# Designing a nanobody against Mytilus D-dopachrome decarboxylase

Target, D-dopachrome decarboxylase from Mytilus: MPIVQVTTSLNKGLIPTDFAKKFSAFLAETLDKPIEKITLVITCDALVCNAGDESPFMLISIISIARFNEKDNPGYTDKITTFVKEETKLPGNKVQIVYTDLQPHMAGKGK

Starting nanobody, numbered sequentially: QVQLQESGGGLVQPGGSLRLSCAASGSISSLLSVGWYRQAPGKQRELVAAIFSFGITLYADSVKGRFTISRDNAKNTVYLQMNSLKPEDTAVYYCTALDRSTFERYWGQGTQVTVSS

A model of the two together, with the target as the first chain:
């Protein structure tokens, strides 16, 4: 069930064409979740202002059941920011991640 | 359908090294990822390391800096070099792969690694 939303000021042409598939595969292994349960949305060309600065930046919101907590989240942040740096050249201090630990009854899917 | 066969497990003293091999029956370049999970008695399986078709590697925090995953596409083999082994690394190590097109996960039979004085 992981739902992943990426919002970035990077131009779409600067994002590798296969980034969504690569990141989905990476998150499947990182979160120990089936890749078919991952939904990823990427919004490029956004206006992002971080600390008064409009230089390139990436926001990542990850919602999942039974994965996120104080003990595990720092490890996820390290792995994800490393992946983003390798694929987009954004340094880790230009990536901000928000984790949402979701109870199963808070999610629904159509038939 | 890909078959995976592990080798290289055994008994080793703390601080020692082992190299695990995983031979695949088909081309590993057609797989999305190949890697290693481990399971100690009474614990859930955990990812140890993975290498993706696009070249990125992923390590569990507990092994980072000590273990190195690599692949040889010509031999259809993935290796796990395990250095500075600790008793807590004792587990059955399973080679695993994700199919690029179906996302089916394949598993090897496992190889025992025991780190003990």
């Amino acid at each position: 069930m992981p739902i992943v939303q990426v919002t970035t000021s990077l131009n779409k042409g600067l994002i590798p064409t296969d980034f969504a598939k690569k990141f989905s595969a990476f998150l499947a292994e990182t979160l120990d979740k089936p890749i078919e349960k991952i939904t990823l949305v990427i919004t490029c060309d956004a206006l992002v202002c971080n600390a008064g600065d409009e230089s390139p930046f990436m926001l990542i919101s990850i919602i999942s059941i039974a994965r996120f907590n104080e003990k595990d989240n720092p490890g996820y942040t390290d792995k994800i920011t490393t992946f983003v740096k390798e694929e987009t050249k954004l340094p880790g201090n230009k990536v901000q991640i928000v984790y949402t630990d979701l109870q199963p009854h808070m999610a629904g899917k159509g038939k | 359908q890909v078959q995976l066969q592990e080798s290289g497990g055994g008994l080793v003293q703390p601080g020692g090294s082992l190299r695990l091999s995983c031979a695949a029956s088909g081309s590993i370049s057609s797989l999305l990822s190949v890697g290693w999970y481990r399971q100690a008695p009474g614990k859930q399986r955990e990812l140890v390391a993975a290498i993706f078709s696009f070249g990125i590697t992923l390590y569990a925090d507990s092994v980072k800096g000590r273990f190195t995953i690599s692949r040889d596409n010509a031999k259809n083999t993935v290796y796990l070099q395990m250095n500075s082994l600790k008793p807590e690394d004792t587990a059955v190590y399973y080679c695993t792969a994700l199919d690029r097109s179906t996302f089916e996960r394949y598993w090897g039979q496992g190889t025992q690694v025991t780190v003990s004085s």

All structures and binding outcomes here come from computation, and none is measured.

## S to P at position 33, F to L at position 103

Do these binder substitutions raise, lower or preserve binding relative to the start?

Result: They lower predicted binding sharply, leaving no reliable bound structure. Originally, S33 in CDR1 hydrogen-bonds to target E29, and F103 in CDR3 rests against target I35. Proline cannot donate that bond, but either substitution could be responsible.

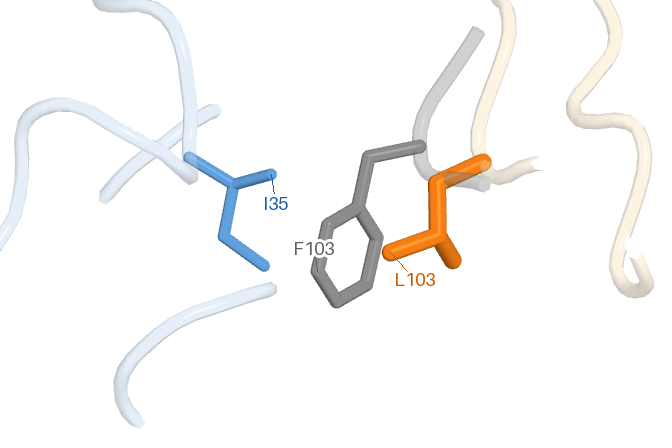
F to L at position 103, overlaid on the earlier pose, with the old side chain gray, the new one orange and target I35 blue. These views use one predicted model apiece and draw its polar contacts as dashes; the text goes by what most predictions agree on, which may be fewer bonds.

## R to D at position 100

Does this CDR3 charge reversal compromise binding?

Result: No, predicted binding improves. Binder R100 has no stable target contact, whereas D100 forms a salt bridge and a backbone hydrogen bond with target K21. Binder L32 and F103 also gain contact with that lysine, which probably prefers an acidic neighbor to another positive charge. This mutant becomes the working design.

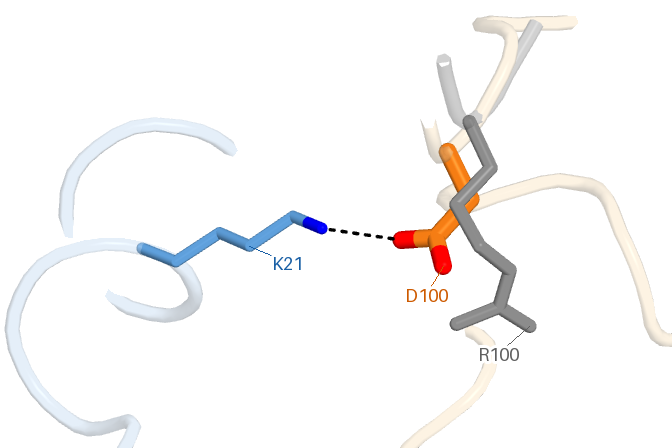
R to D at position 100, beside target K21.

## A to H at position 50, F to V at position 103

Might this mutant bind more poorly than the working design?

Result: No, similar binding is expected. In CDR2, H50 presses against target E29, which alanine only grazes. Binder V103 keeps target I35 but loses K21, while binder S33 gains packing against target E29 and binder Y37 engages target D32 and the E29 backbone. Gains and losses may cancel, and neither substitution is kept.

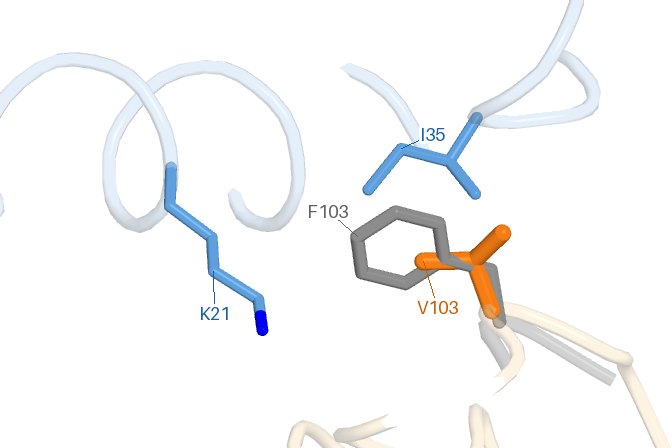
F to V at position 103, with target K21 and I35.

## L to P at position 98

Does proline here raise, lower or preserve binding?

Result: It greatly lowers predicted binding, and the complex becomes uncertain. Binder L98, in CDR3, makes a hydrophobic contact with target I35. Proline has less reach and may also distort the loop.

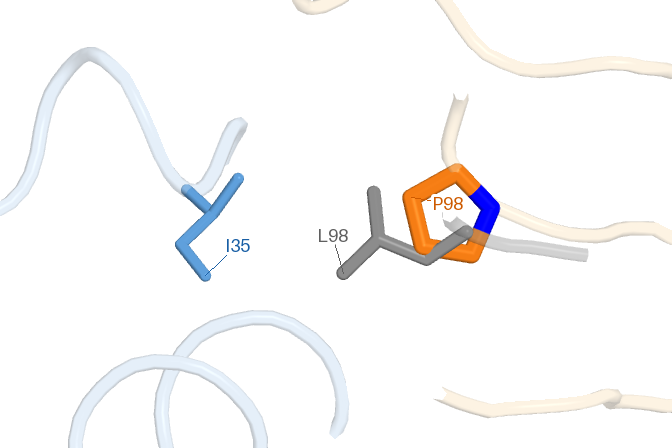
L to P at position 98, overlaid on the earlier pose near target I35.

## S to A at position 33, F to S at position 54, R to N at position 105

Do these substitutions compromise binding?

Result: Yes, severely in the prediction, with no dependable placement. In the working design, S33 hydrogen-bonds to target E29, R105 forms a salt bridge with it, and F54 in CDR2 lies against target K22 and F83. A hydroxyl, a charge and a ring disappear together, so their costs cannot be separated.

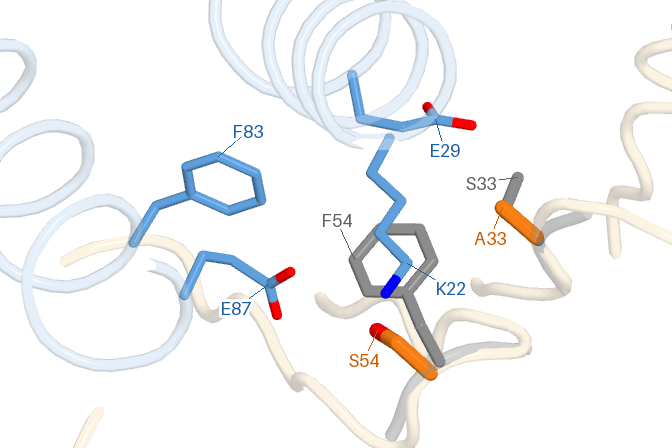
F to S at position 54 and S to A at position 33, on the earlier pose with target K22, E29, F83 and E87.

## L to R at position 32, F to V at position 52, I to V at position 56

Might this mutant bind more poorly?

Result: Yes, far poorer binding is expected, and its contacts are unresolved. Beforehand, binder L32 touches target K21 and A25, while binder F52 and I56 together cover a helical surface including target A25, F26 and F83. The valines may underfill this surface, and arginine may repel target K21.

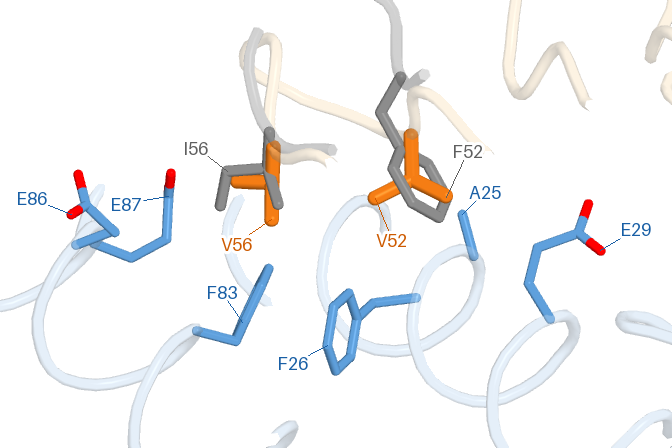
I to V at position 56 and F to V at position 52, on the earlier pose with target A25, F26, E29 and F83.

## S to N at position 33, F to R at position 52, I to V at position 56

Does this combination raise, lower or preserve binding?

Result: It lowers predicted binding drastically, and no convincing complex emerges. Binder F52 normally lies across target A25, F26 and E29. Arginine could pair with the glutamate but may suit the nonpolar pair poorly. Disturbing binder S33's hydrogen bond or I56's packing could also contribute.

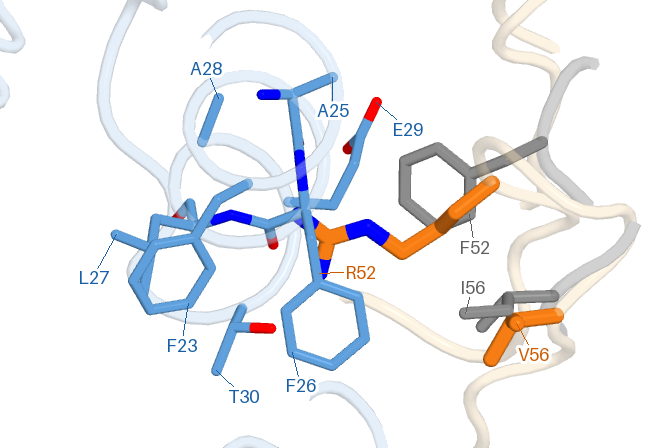
F to R at position 52 and I to V at position 56, on the earlier pose with target A25, F26, E29 and T30.

## F to Y at position 54, R to K at position 105

Does this pair compromise binding?

Result: Yes, predicted binding weakens. Binder Y54 still meets target K22 and F83 and adds a hydrogen bond to the K22 backbone, while binder K105 retains the salt bridge to target E29. The contacts do not explain the decline.

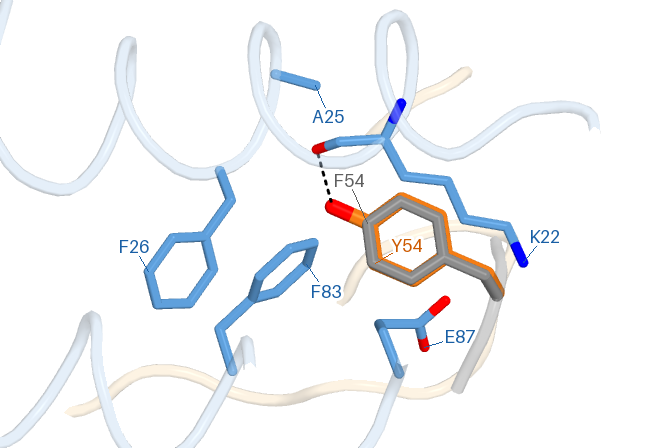
F to Y at position 54, with target K22, A25, F26 and F83.

## L to F at position 98

Might this mutant bind more poorly?

Result: Yes, much poorer binding is expected, without a trustworthy bound arrangement. Both side chains are hydrophobic, so leucine's fit against target I35 probably depends on size and shape too.

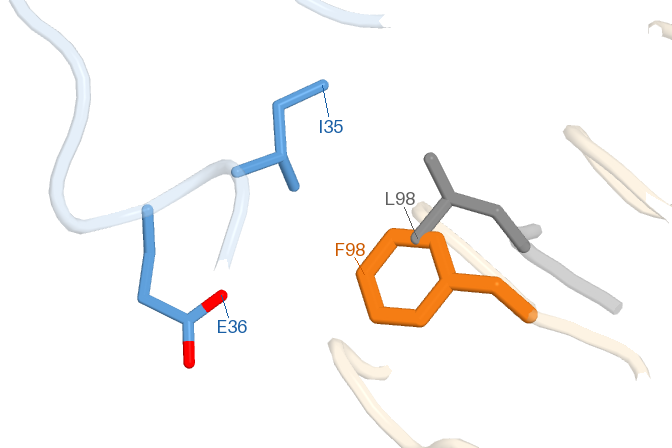
L to F at position 98, near target I35 and E36.

## L to F at position 58, L to I at position 98

Do these substitutions raise, lower or preserve binding?

Result: They lower predicted binding steeply, and the binder cannot be placed reliably. Its L58, in CDR2, nestles among target F26, E29, T30 and K79, where a ring may be too bulky. Isoleucine's different branching could also upset the contact with target I35.

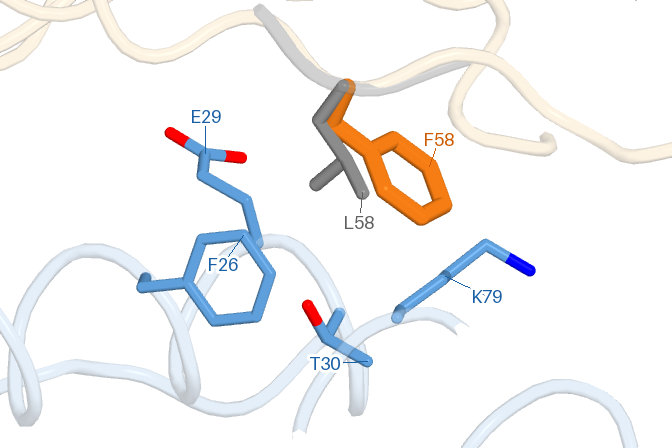
L to F at position 58, on the earlier pose with target F26, E29, T30 and K79.

## F to Y at position 54, Y to Q at position 59

Does this pair compromise binding?

Result: Yes, the modelled binding is weaker. Binder Y54 again hydrogen-bonds to the target K22 backbone, and binder position 59 only brushes target K79 either way. Tyrosine at 54 is common to two weaker mutants, which casts suspicion on it without isolating its effect.

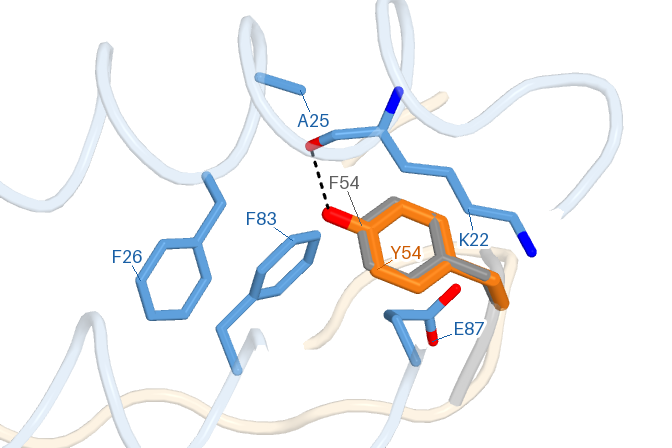
F to Y at position 54, near target K22, F26, F83 and E87.

## L to S at position 32, L to M at position 98, F to W at position 103

Might this mutant bind more poorly?

Result: Yes, a large loss is predicted, with no settled binding geometry. In the working design, L32 meets target K21 and A25, L98 meets target I35, and F103 spans target K21 and I35. Reshaping all three side chains may spoil this shared packing.

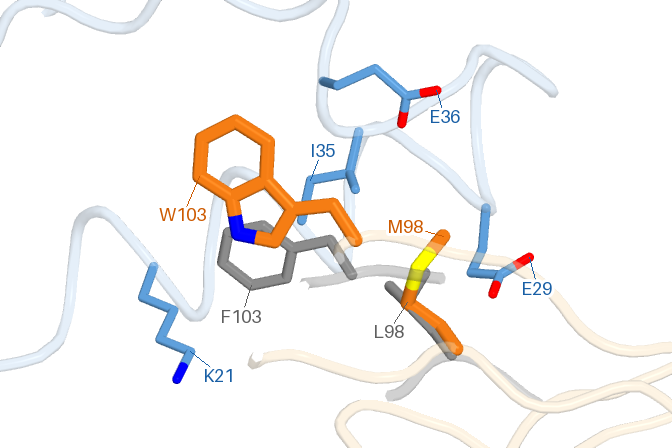
F to W at position 103 and L to M at position 98, on the earlier pose with target K21, E29, I35 and E36.

## S to T at position 33, F to Y at position 54, L to N at position 98

Does this combination raise, lower or preserve binding?

Result: It lowers predicted binding greatly, leaving the new contacts unknown. Threonine retains a hydroxyl and tyrosine a ring, but asparagine puts a polar amide where leucine meets target I35. That is a plausible cause, given the single substitutions at binder position 98.

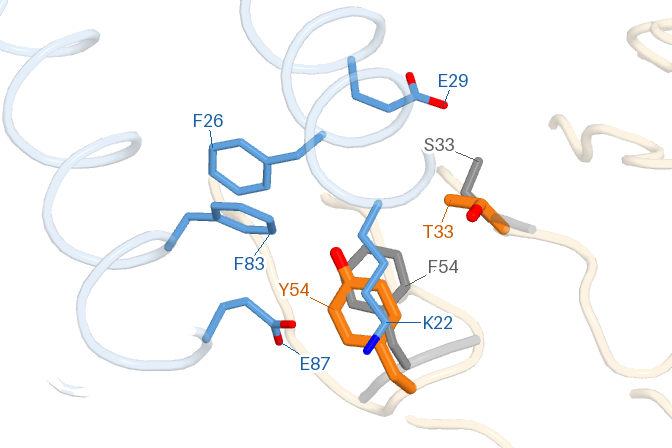
F to Y at position 54 and S to T at position 33, on the earlier pose with target K22, F26, E29 and F83.

## L to K at position 98

Does lysine here compromise binding?

Result: Yes, predicted binding falls far, and no credible complex remains. A charge probably suits target I35 poorly. Since proline and phenylalanine also fare badly, the site appears to need both leucine's shape and its nonpolar character.

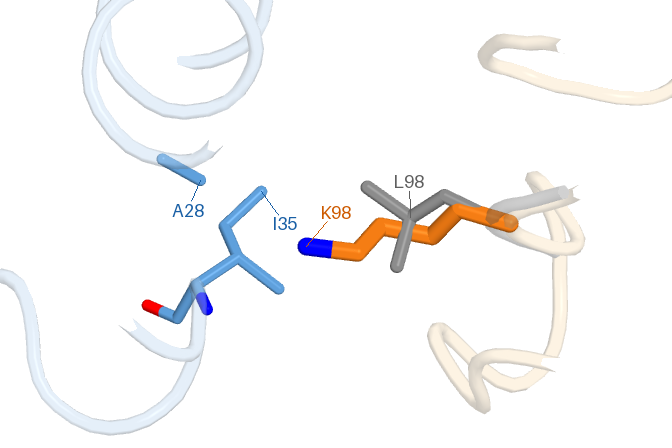
L to K at position 98, on the earlier pose with target A28 and I35.

## I to L at position 28, S to T at position 33

Might this CDR1 mutant bind more poorly?

Result: No, it is predicted to bind better. Binder T33 trades serine's hydrogen bond to target E29 for packing against it, perhaps through the added methyl group. Binder position 28 makes no lasting target contact either way, though it could influence loop shape. Both substitutions join D100 in the working design.

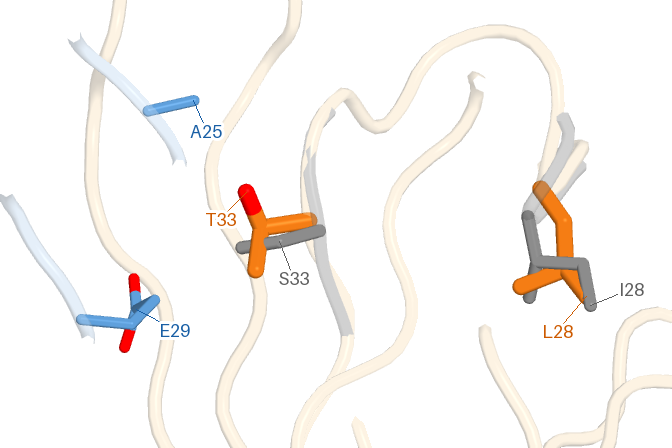
S to T at position 33 and I to L at position 28, with target A25 and E29.

## F to W at position 54, I to K at position 56, F to K at position 103

Do these substitutions raise, lower or preserve binding?

Result: They raise predicted binding. Binder K56 keeps isoleucine's contacts with target F26 and F83, loses E87 and forms a salt bridge with E86. Binder W54 retains target K22 and exchanges F83 for A25.

Binder K103 still touches target I35 but brings a positive charge near target K21, and binder D100 loses its backbone hydrogen bond. The new salt bridge and altered packing may outweigh these costs, though no substitution can be credited alone. All three enter the working design.

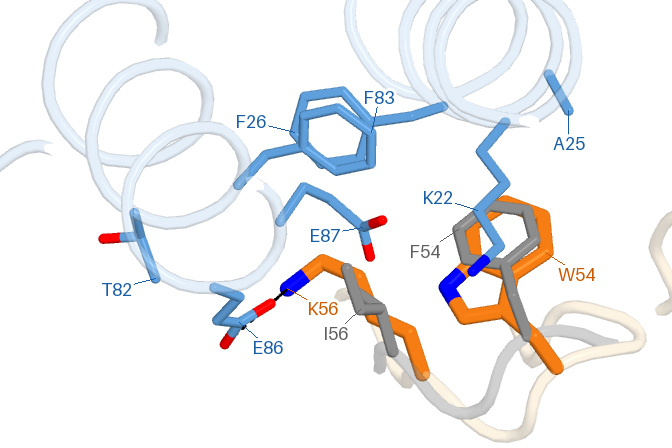
I to K at position 56 and F to W at position 54, with target K22, A25, F26, F83 and E86.

## T to S at position 33, L to V at position 58

Does this pair compromise binding?

Result: Yes, weaker binding is predicted. Binder S33 regains its hydrogen bond while still resting against target E29. However, binder V58 reaches only target K79, losing F26, E29 and T30, and binder L47 also loses target E29. The reduced packing is the likelier cause, and neither substitution is kept.

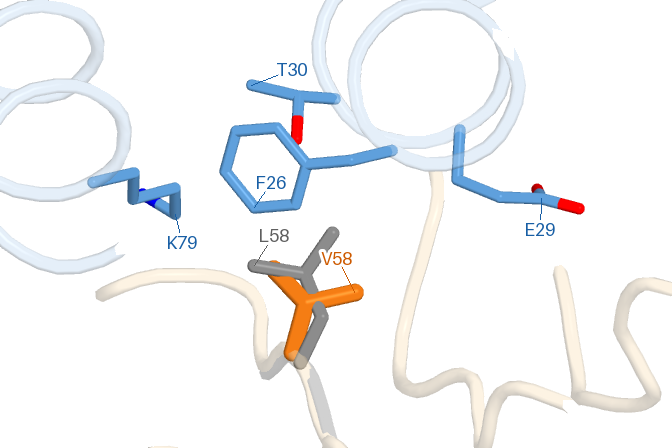
L to V at position 58, with target F26, E29, T30 and K79.

## The final design

The best design is predicted to bind far better than the start. It carries I to L at position 28, S to T at position 33, F to W at position 54, I to K at position 56, R to D at position 100 and F to K at position 103.

Final sequence: QVQLQESGGGLVQPGGSLRLSCAASGSLSSLLTVGWYRQAPGKQRELVAAIFSWGKTLYADSVKGRFTISRDNAKNTVYLQMNSLKPEDTAVYYCTALDDSTKERYWGQGTQVTVSS

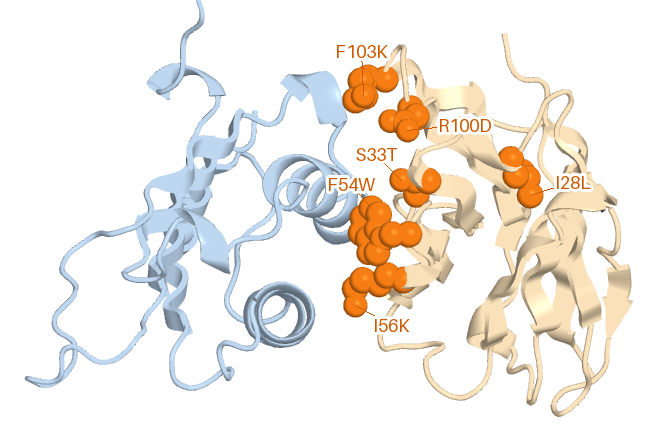
The final complex, with the target pale blue, the binder pale orange and side chains that differ from the start as orange spheres.

## What this target wants from a binder

The predictions favor closely fitted nonpolar side chains on the target's helices: binder L32 and W54 against target A25, binder F52 and L58 against target F26, and binder L98 against target I35.

They also favor complementary charges. Binder D100, D61, R45, K56 and R105 pair with target K21, K79, D32, E86 and E29, respectively, and binder T33, Y37 and L47 further surround that last glutamate. Only D100 has its benefit isolated; L28 with T33, and W54 with K56 and K103, are supported as sets.

Above all, the predictions argue against replacing binder L98. With less certainty, because the substitutions come in combinations, they disfavor replacing binder L32, F52 or R105, resizing L58, or using proline at 33 and serine or tyrosine at 54. An extra hydrogen bond does not guarantee better predicted binding.